The starting design is an 89-residue minibinder that rests its first and third helices against a helical face of a pectinesterase inhibitor-like protein from Malvaceae. Every structure and binding outcome here comes from computation, and none has been measured.

Target sequence: MASLSRSSLLVALSFAIFFINPSFAKPRPNVTDAEIITICSKTPAPSFCLKVLSNETLHANQTSLHGLAKISIELALASADETQVEISPLIKQAENYTVREGYTLCSQNYQEAVASLKDAKRLLSKHDYRGVRVQALAALEEAEACEHDLRIPAFNPSPLHDKNEEFKHYCNIIWAITNRLVDYY

Starting binder sequence: SIRERIRELRDEFLEIKRDLKDRKIPGDLTEEGLRRVSDAFEDLKRRVREFARRNDDRLDHLDRVVLDMILVTSERSLDQIRRELERLR

Structure prediction before any mutation:
Amino acid sequence: MASLSRSSLLVALSFAIFFINPSFAKPRPNVTDAEIITICSKTPAPSFCLKVLSNETLHANQTSLHGLAKISIELALASADETQVEISPLIKQAENYTVREGYTLCSQNYQEAVASLKDAKRLLSKHDYRGVRVQALAALEEAEACEHDLRIPAFNPSPLHDKNEEFKHYCNIIWAITNRLVDYY
Amino acid sequence: SIRERIRELRDEFLEIKRDLKDRKIPGDLTEEGLRRVSDAFEDLKRRVREFARRNDDRLDHLDRVVLDMILVTSERSLDQIRRELERLR
């Protein structure tokens, strides 16, 4: 009668809770600082990632991994918007057709990147983490296409290089978080 | 190799996307031009699906993400083209 151990009872209760509310057995409530370090170690720019995700105003350790993915998508959207604001005067001030075409193509690249990130946000709300990963890659490829279009001497130095790199870093953060989400679920 | 074939498919995808973007810039957004780009995306999607099906047991995880990115982004471009074709009519 009293031979049941405390551990056996806790296992049985955990199993019953899982059957009643299966989502209760899934994600942890908050991301840890150790998880942030692990996520960032899997990006090409760990220092950038740590600076972003450890920023005190972000409060990353007060949200779930799913919530961190959502924040990271919003940061990428803000970066894309800032980049498009910078592109607009470059188009207006372009000295010739070739320069204006390069900046116009970059503007279209960032429009597509924004569309991909909006789709990522929609897919995240449906817990389609594989879809979020696809959209993060699609957005990253648009910034790479912009950078490629500006490699000719007419754009040296490119005024968009730092913004393109920053945006790709945000996409890589989304990628790393989403990979972890796919692995857990 | 599988990886080289995927790179070729990705390069084709990027070329088709560039063609669409180029047509928007000079205002060469005609019904015939849009239909040509639409046909190119539809053909690429068909070939990507066939490639994925034929090589399913040889694709790693990253390979599948790249192929899925091509398919999803091509369909988004096709939706944009369909809407623009309706505007022209």
């Amino acid at each position: 009668m009293a031979s049941l151990s405390r551990s056996s009872l806790l296992v049985a209760l955990s199993f019953a809770i899982f059957f009643i509310n299966p989502s209760f057995a899934k994600p942890r409530p908050n991301v840890t600082d150790a998880e942030i370090i692990t996520i960032c170690s899997k990006t090409p720019a760990p220092s950038f990632c740590l600076k972003v995700l450890s920023n005190e105003t972000l409060h990353a350790n007060q949200t779930s991994l799913h919530g961190l993915a959502k924040i990271s998508i919003e940061l990428a959207l803000a970066s894309a918007d800032e980049t498009q604001v910078e592109i607009s005067p470059l188009i207006k001030q372009a000295e010739n057709y070739t320069v204006r075409e390069g900046y116009t193509l970059c503007s279209q690249n960032y429009q597509e990147a924004v569309a991909s990130l909006k789709d990522a946000k929609r897919l995240l709300s449906k817990h389609d983490y594989r879809g979020v990963r696809v959209q993060a890659l699609a957005a990253l490829e648009e910034a790479e296409a912009c950078e490629h279009d500006l490699r000719i001497p007419a754009f040296n130095p490119s005024p968009l290089h730092d913004k393109n790199e920053e945006f790709k870093h945000y996409c890589n953060i989304i990628w790393a978080i989403t990979n972890r989400l796919v692995d857990y679920y | 190799s599988i990886r080289e074939r995927i790179r070729e498919l990705r390069d084709e995808f990027l070329e088709i996307k560039r063609d669409l973007k180029d047509r928007k810039i000079p205002g060469d957004l005609t019904e015939e031009g849009l239909r040509r780009v639409s046909d190119a995306f539809e053909d690429l999607k068909r070939r990507v699906r066939e490639f994925a099906r034929r090589n399913d047991d040889r694709l790693d995880h990253l390979d599948r993400v790249v192929l899925d990115m091509i398919l999803v982004t091509s369909e988004r471009s096709l939706d944009q083209i369909r809407r623009e074709l309706e505007r022209l009519r």

Helix 1 of the binder meets an acidic stretch of the target: R10 pairs with target E141, K17 and K21 with E142, and R18 with D149. Binder D22 lies near target E101, and I25 rests on T104 and L105. On helix 3, L62, V65, M69 and V72 cover the target's nonpolar V134, L137, A138 and W175. Farther along, binder R76 engages target S116, D119 and Q135, while Q80 hydrogen-bonds to E112. Each variant is made from the best design so far, the parent, and compared with it.

How does K17D change affinity for the target? It probably lowers it sharply. The helix 1 lysine forms a salt bridge with target E142, and aspartate would put acid against acid. That repulsion may be why the variant cannot be placed reliably on the target. The parent stays.

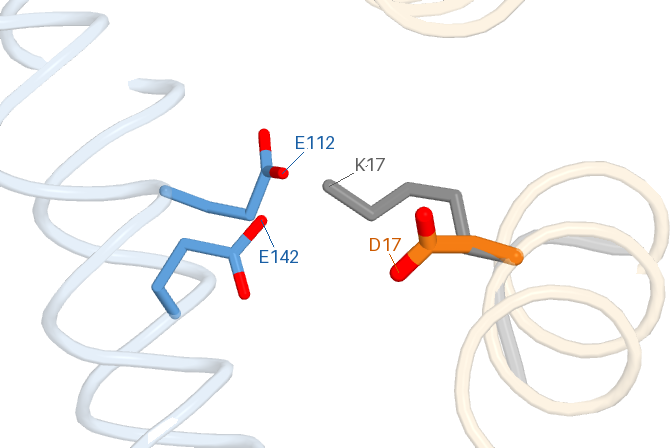
K17D laid onto the parent's pose near target E112 and E142, with the old side chain gray, the new one orange and target residues blue. Dashes in these pictures mark polar contacts in a single prediction; some don't hold up in repeat predictions, and the text doesn't count them.

Should we expect K17R/K21Y/V72R to boost binding? No, expect a steep decline. In the parent, both lysines pair with target E142, K21 also leans on Q108, and V72 on helix 3 covers target V134. The variant has no dependable pose. Its larger side chains may fit poorly, but no single replacement can be blamed, and all are dropped.

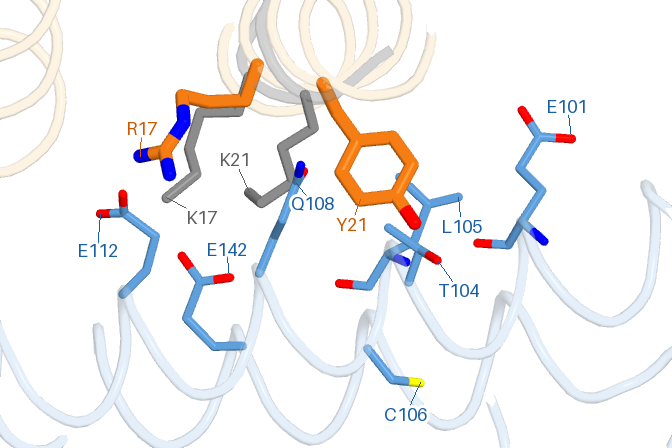
K21Y and K17R laid onto the parent's pose, with target residues including Q108, E112 and E142.

Does V66F leave the binder binding better or worse than the parent? Far worse, by prediction. This helix 3 valine only grazes target L137, yet with phenylalanine no convincing complex emerges. There may be too little room for a ring, and valine is kept.

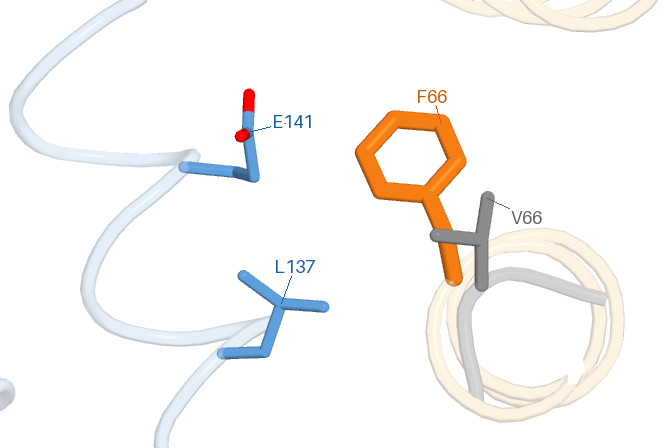
V66F beside target L137 and E141.

Does R10K make the binder stick better to the target? Yes, predicted binding improves. Lysine keeps the salt bridge from helix 1 to target E141 and also nestles against that residue, suggesting that the slimmer side chain fits more closely while offering the same charge. This variant becomes the parent.

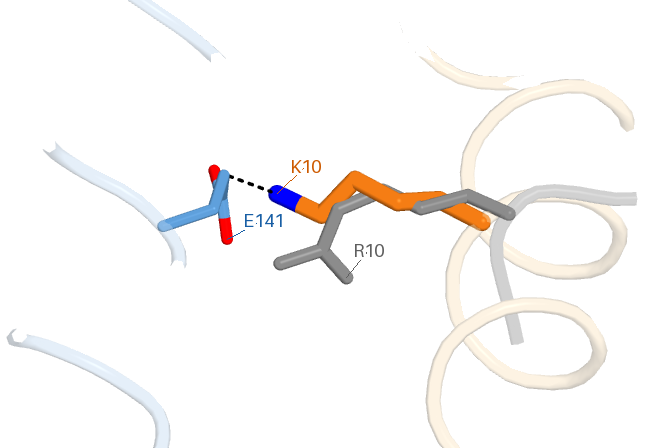
R10K beside target E141.

Can we tell whether K17G improves or worsens binding? In the model it worsens it greatly. Glycine removes the side chain that pairs with target E142, and the binder's placement becomes uncertain. Since glycine adds no negative charge, losing the lysine may be harmful in itself, although glycine can also loosen a helix. K17 stays.

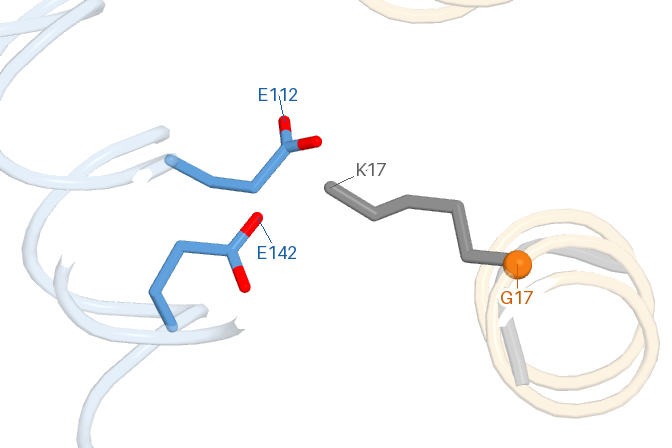
K17G laid onto the parent's pose near target E112 and E142.

Is the effect of Q80I on affinity positive, negative, or null? It is predicted to be strongly negative. In this parent the helix 3 glutamine only brushes target E112, and the variant finds no reliable pose. A branched, nonpolar side chain may suit that acidic neighbour poorly, but so light a contact does not explain so large a loss. Glutamine remains.

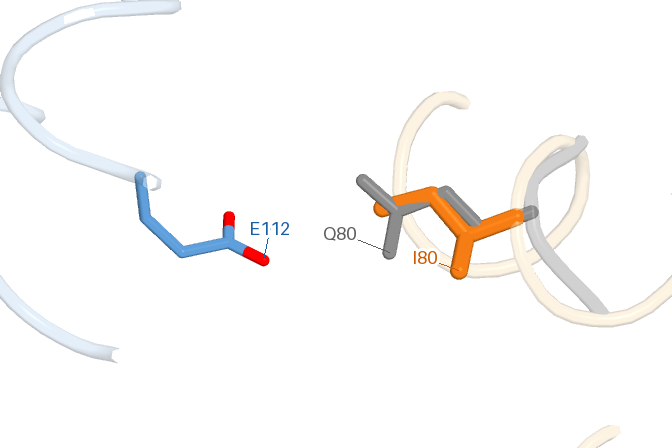
Q80I laid onto the parent's pose near target E112.

How does R18S change affinity? It probably lowers it a great deal. Arginine reaches from helix 1 to target D149, whereas the short, neutral serine makes no lasting contact. Binder K21 switches from target E142 to D149, and binder D22 no longer sits close to E101. This rearrangement apparently cannot make up for the missing arginine, so the parent stands.

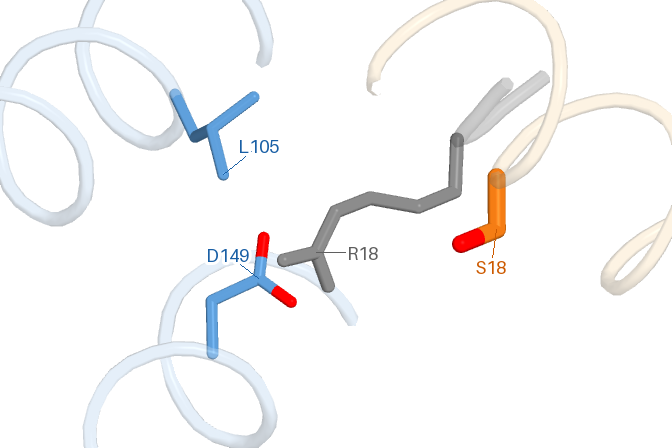
R18S with target L105 and D149.

Should we expect H61D to boost binding? Yes, a boost is likely. Histidine at this helix 3 position has no steady partner, while aspartate forms salt bridges with target R130 and R133. Elsewhere, binder R18 gains a hydrogen bond to target H148, and K21 loses its bridge to E142. An acid suits this basic patch, though the benefit could also come from removing histidine. H61D is carried forward alongside R10K.

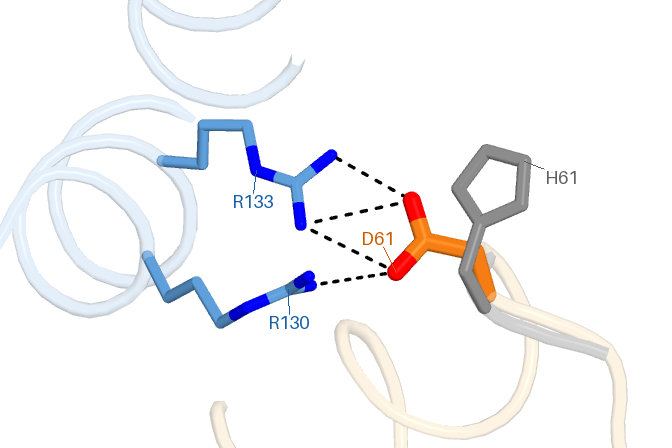
H61D with target R130 and R133.

Does V65Y leave binding better or worse? Much worse, according to the prediction. Valine on helix 3 sits against target R133, V134 and W175. Tyrosine keeps W175, meets L137 and L140, and hydrogen-bonds to N172, but the binder shifts. Its K10 trades target E141 for E144, its F13 and L14 pick up contacts, and its I25 leaves target T104 and L105. The ring seems too large for the original seating, and valine is retained.

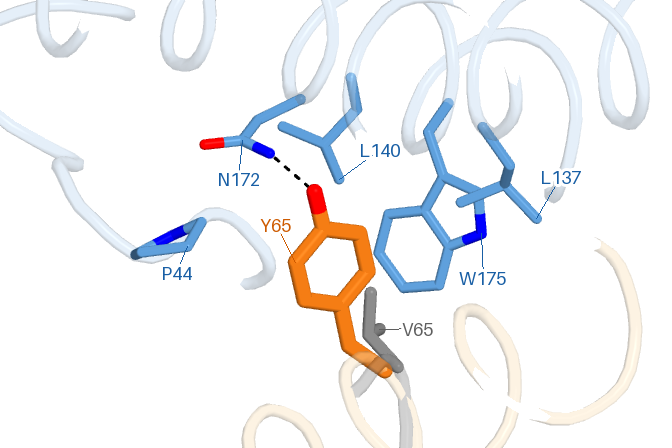
V65Y with the parent laid onto the new pose, near target L137, L140, N172 and W175.

Does D22R make the binder stick better? Yes, modelled binding improves. Aspartate on helix 1 holds a negative charge near target E101, whereas arginine pairs with E101 and lies against L105. Binder K21 regains target E142 and meets N109, although K21 and I25 leave L105 and R18 lets go of H148. Turning repulsion into attraction is the likeliest explanation, and D22R joins the parent.

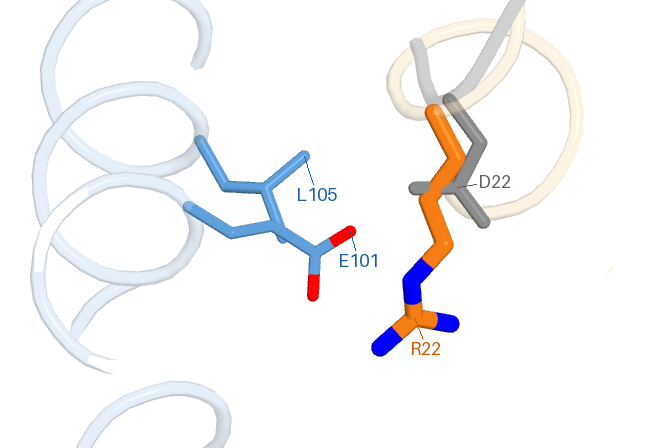
D22R with target E101 and L105.

Can we tell whether L62F improves or worsens binding? Neither; the prediction looks neutral. Leucine and phenylalanine both rest on target W175 from helix 3, and the aromatic ring appears to add nothing useful. The parent keeps leucine.

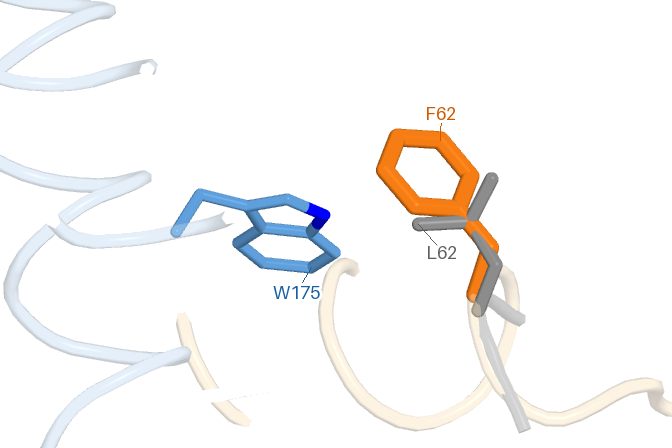
L62F beside target W175.

Is the effect of K21R on affinity positive, negative, or null? It is computed to be about null. Like lysine, arginine on helix 1 lies against target Q108 and N109 and pairs with E142. Either long, positive side chain seems to serve, and the parent is unchanged.

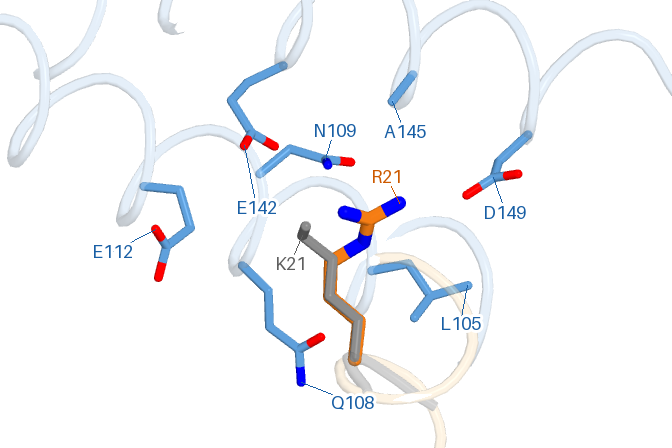
K21R among target residues including Q108, N109 and E142.

How does K21R/I25A/P26R change affinity? It probably raises it. On helix 1, R21 stays against target Q108 and N109 but exchanges the E142 bridge for a backbone hydrogen bond with Q108. A25 touches target T104 where isoleucine touched E101, and R26 pairs with E101 where proline had no steady partner. Binder R76 also settles against target A115. K21R alone looks neutral, so the gain presumably needs at least one of the other replacements. All three pass into the parent.

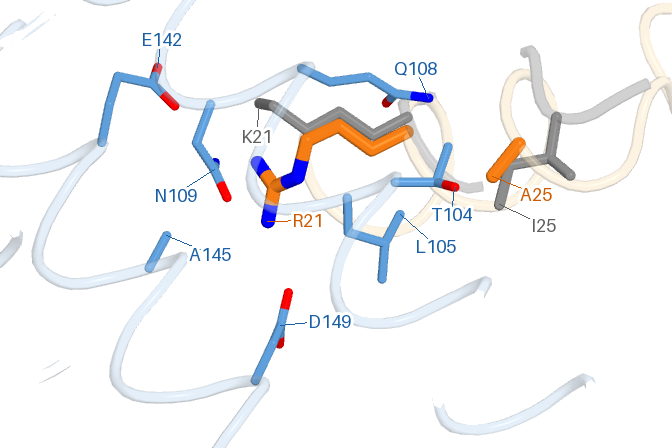
K21R and I25A among target residues including T104, Q108, N109 and E142.

Should we expect R26G/R64D/S77A to boost binding? No, expect little change. Glycine gives up the bridge to target E101. On helix 3, position 64 only skims target R130 with either charge, position 77 stays out of steady contact, and binder D68 slips off target V134. Unless the replacements offset one another, the R26 bridge seems dispensable, perhaps because R22 already pairs with E101. The parent stays.

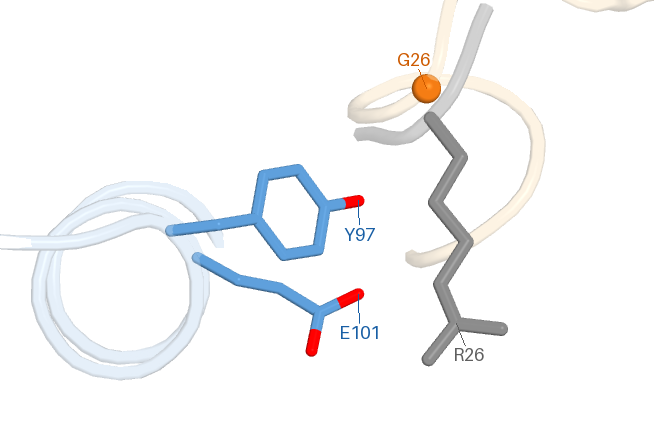
R26G with target Y97 and E101.

Does L62E leave binding better or worse? Neither; predicted binding is about equal. Glutamate hardly reaches target W175, which leucine rests on, and binder D68 and R76 lose their packing against target V134 and A115, respectively. Together with L62F, this suggests a tolerant position. Leucine is kept.

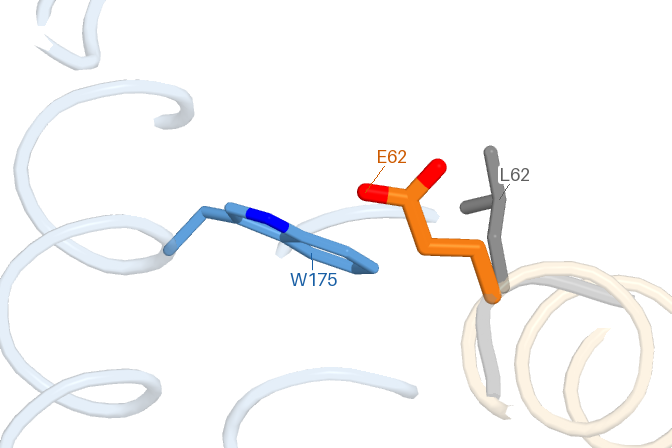
L62E beside target W175.

Does D61G make the binder stick better? No, modelled binding stays roughly where it was. Glycine loses the bridges to target R130 and R133, and binder D68 loses its own to R130, so the contacts do not explain the result. Perhaps H61D helps mainly by removing histidine, or perhaps the later helix 1 changes make these bridges less necessary. D61 remains.

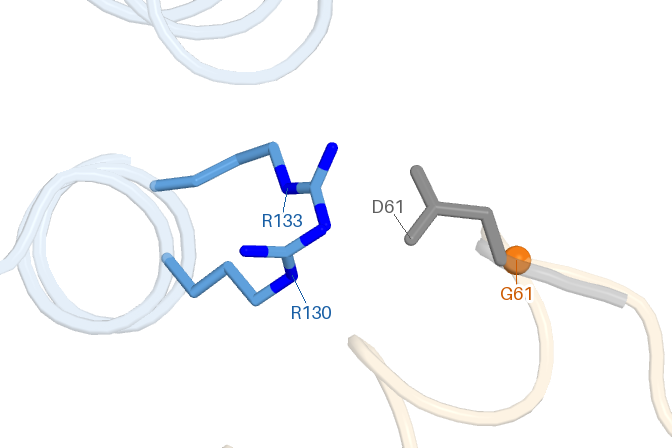
D61G with target R130 and R133.

The best design overall is R10K/K21R/D22R/I25A/P26R/H61D. It has a confidently modelled interface and is predicted to bind far better than the start.

Final binder sequence: SIRERIRELKDEFLEIKRDLRRRKARGDLTEEGLRRVSDAFEDLKRRVREFARRNDDRLDDLDRVVLDMILVTSERSLDQIRRELERLR

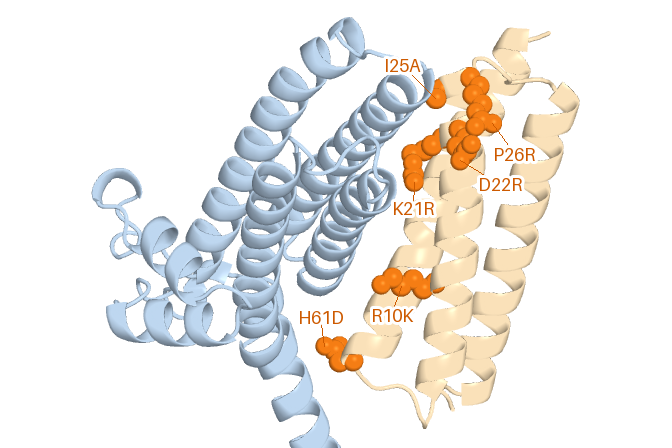
The whole final complex, with the target pale blue, the binder pale orange and side chains that differ from the start as orange spheres.

What, then, does this target want from a binder? The predictions favor a positive face on helix 1: lysine at 10 for target E141, lysine at 17 for E142, arginine at 18 for D149 and arginine at 22 for E101. Position 21 accepts lysine or arginine. A25 and R26 are favored as a group with R21, though the charge at 26 appears optional.

On helix 3, they favor compact valines at 65 and 66 beside the target's nonpolar patch, and polar glutamine at 80 near target E112. Binder M69, V72 and R76 complete the modelled interface, but none is tested alone. Position 62 is forgiving, and 61 does about as well with glycine as with aspartate. The predictions argue against removing the positive side chains at 17 or 18, facing the target's acids with an acid at 17 or 22, putting isoleucine at 80, and placing aromatic rings at 65 or 66.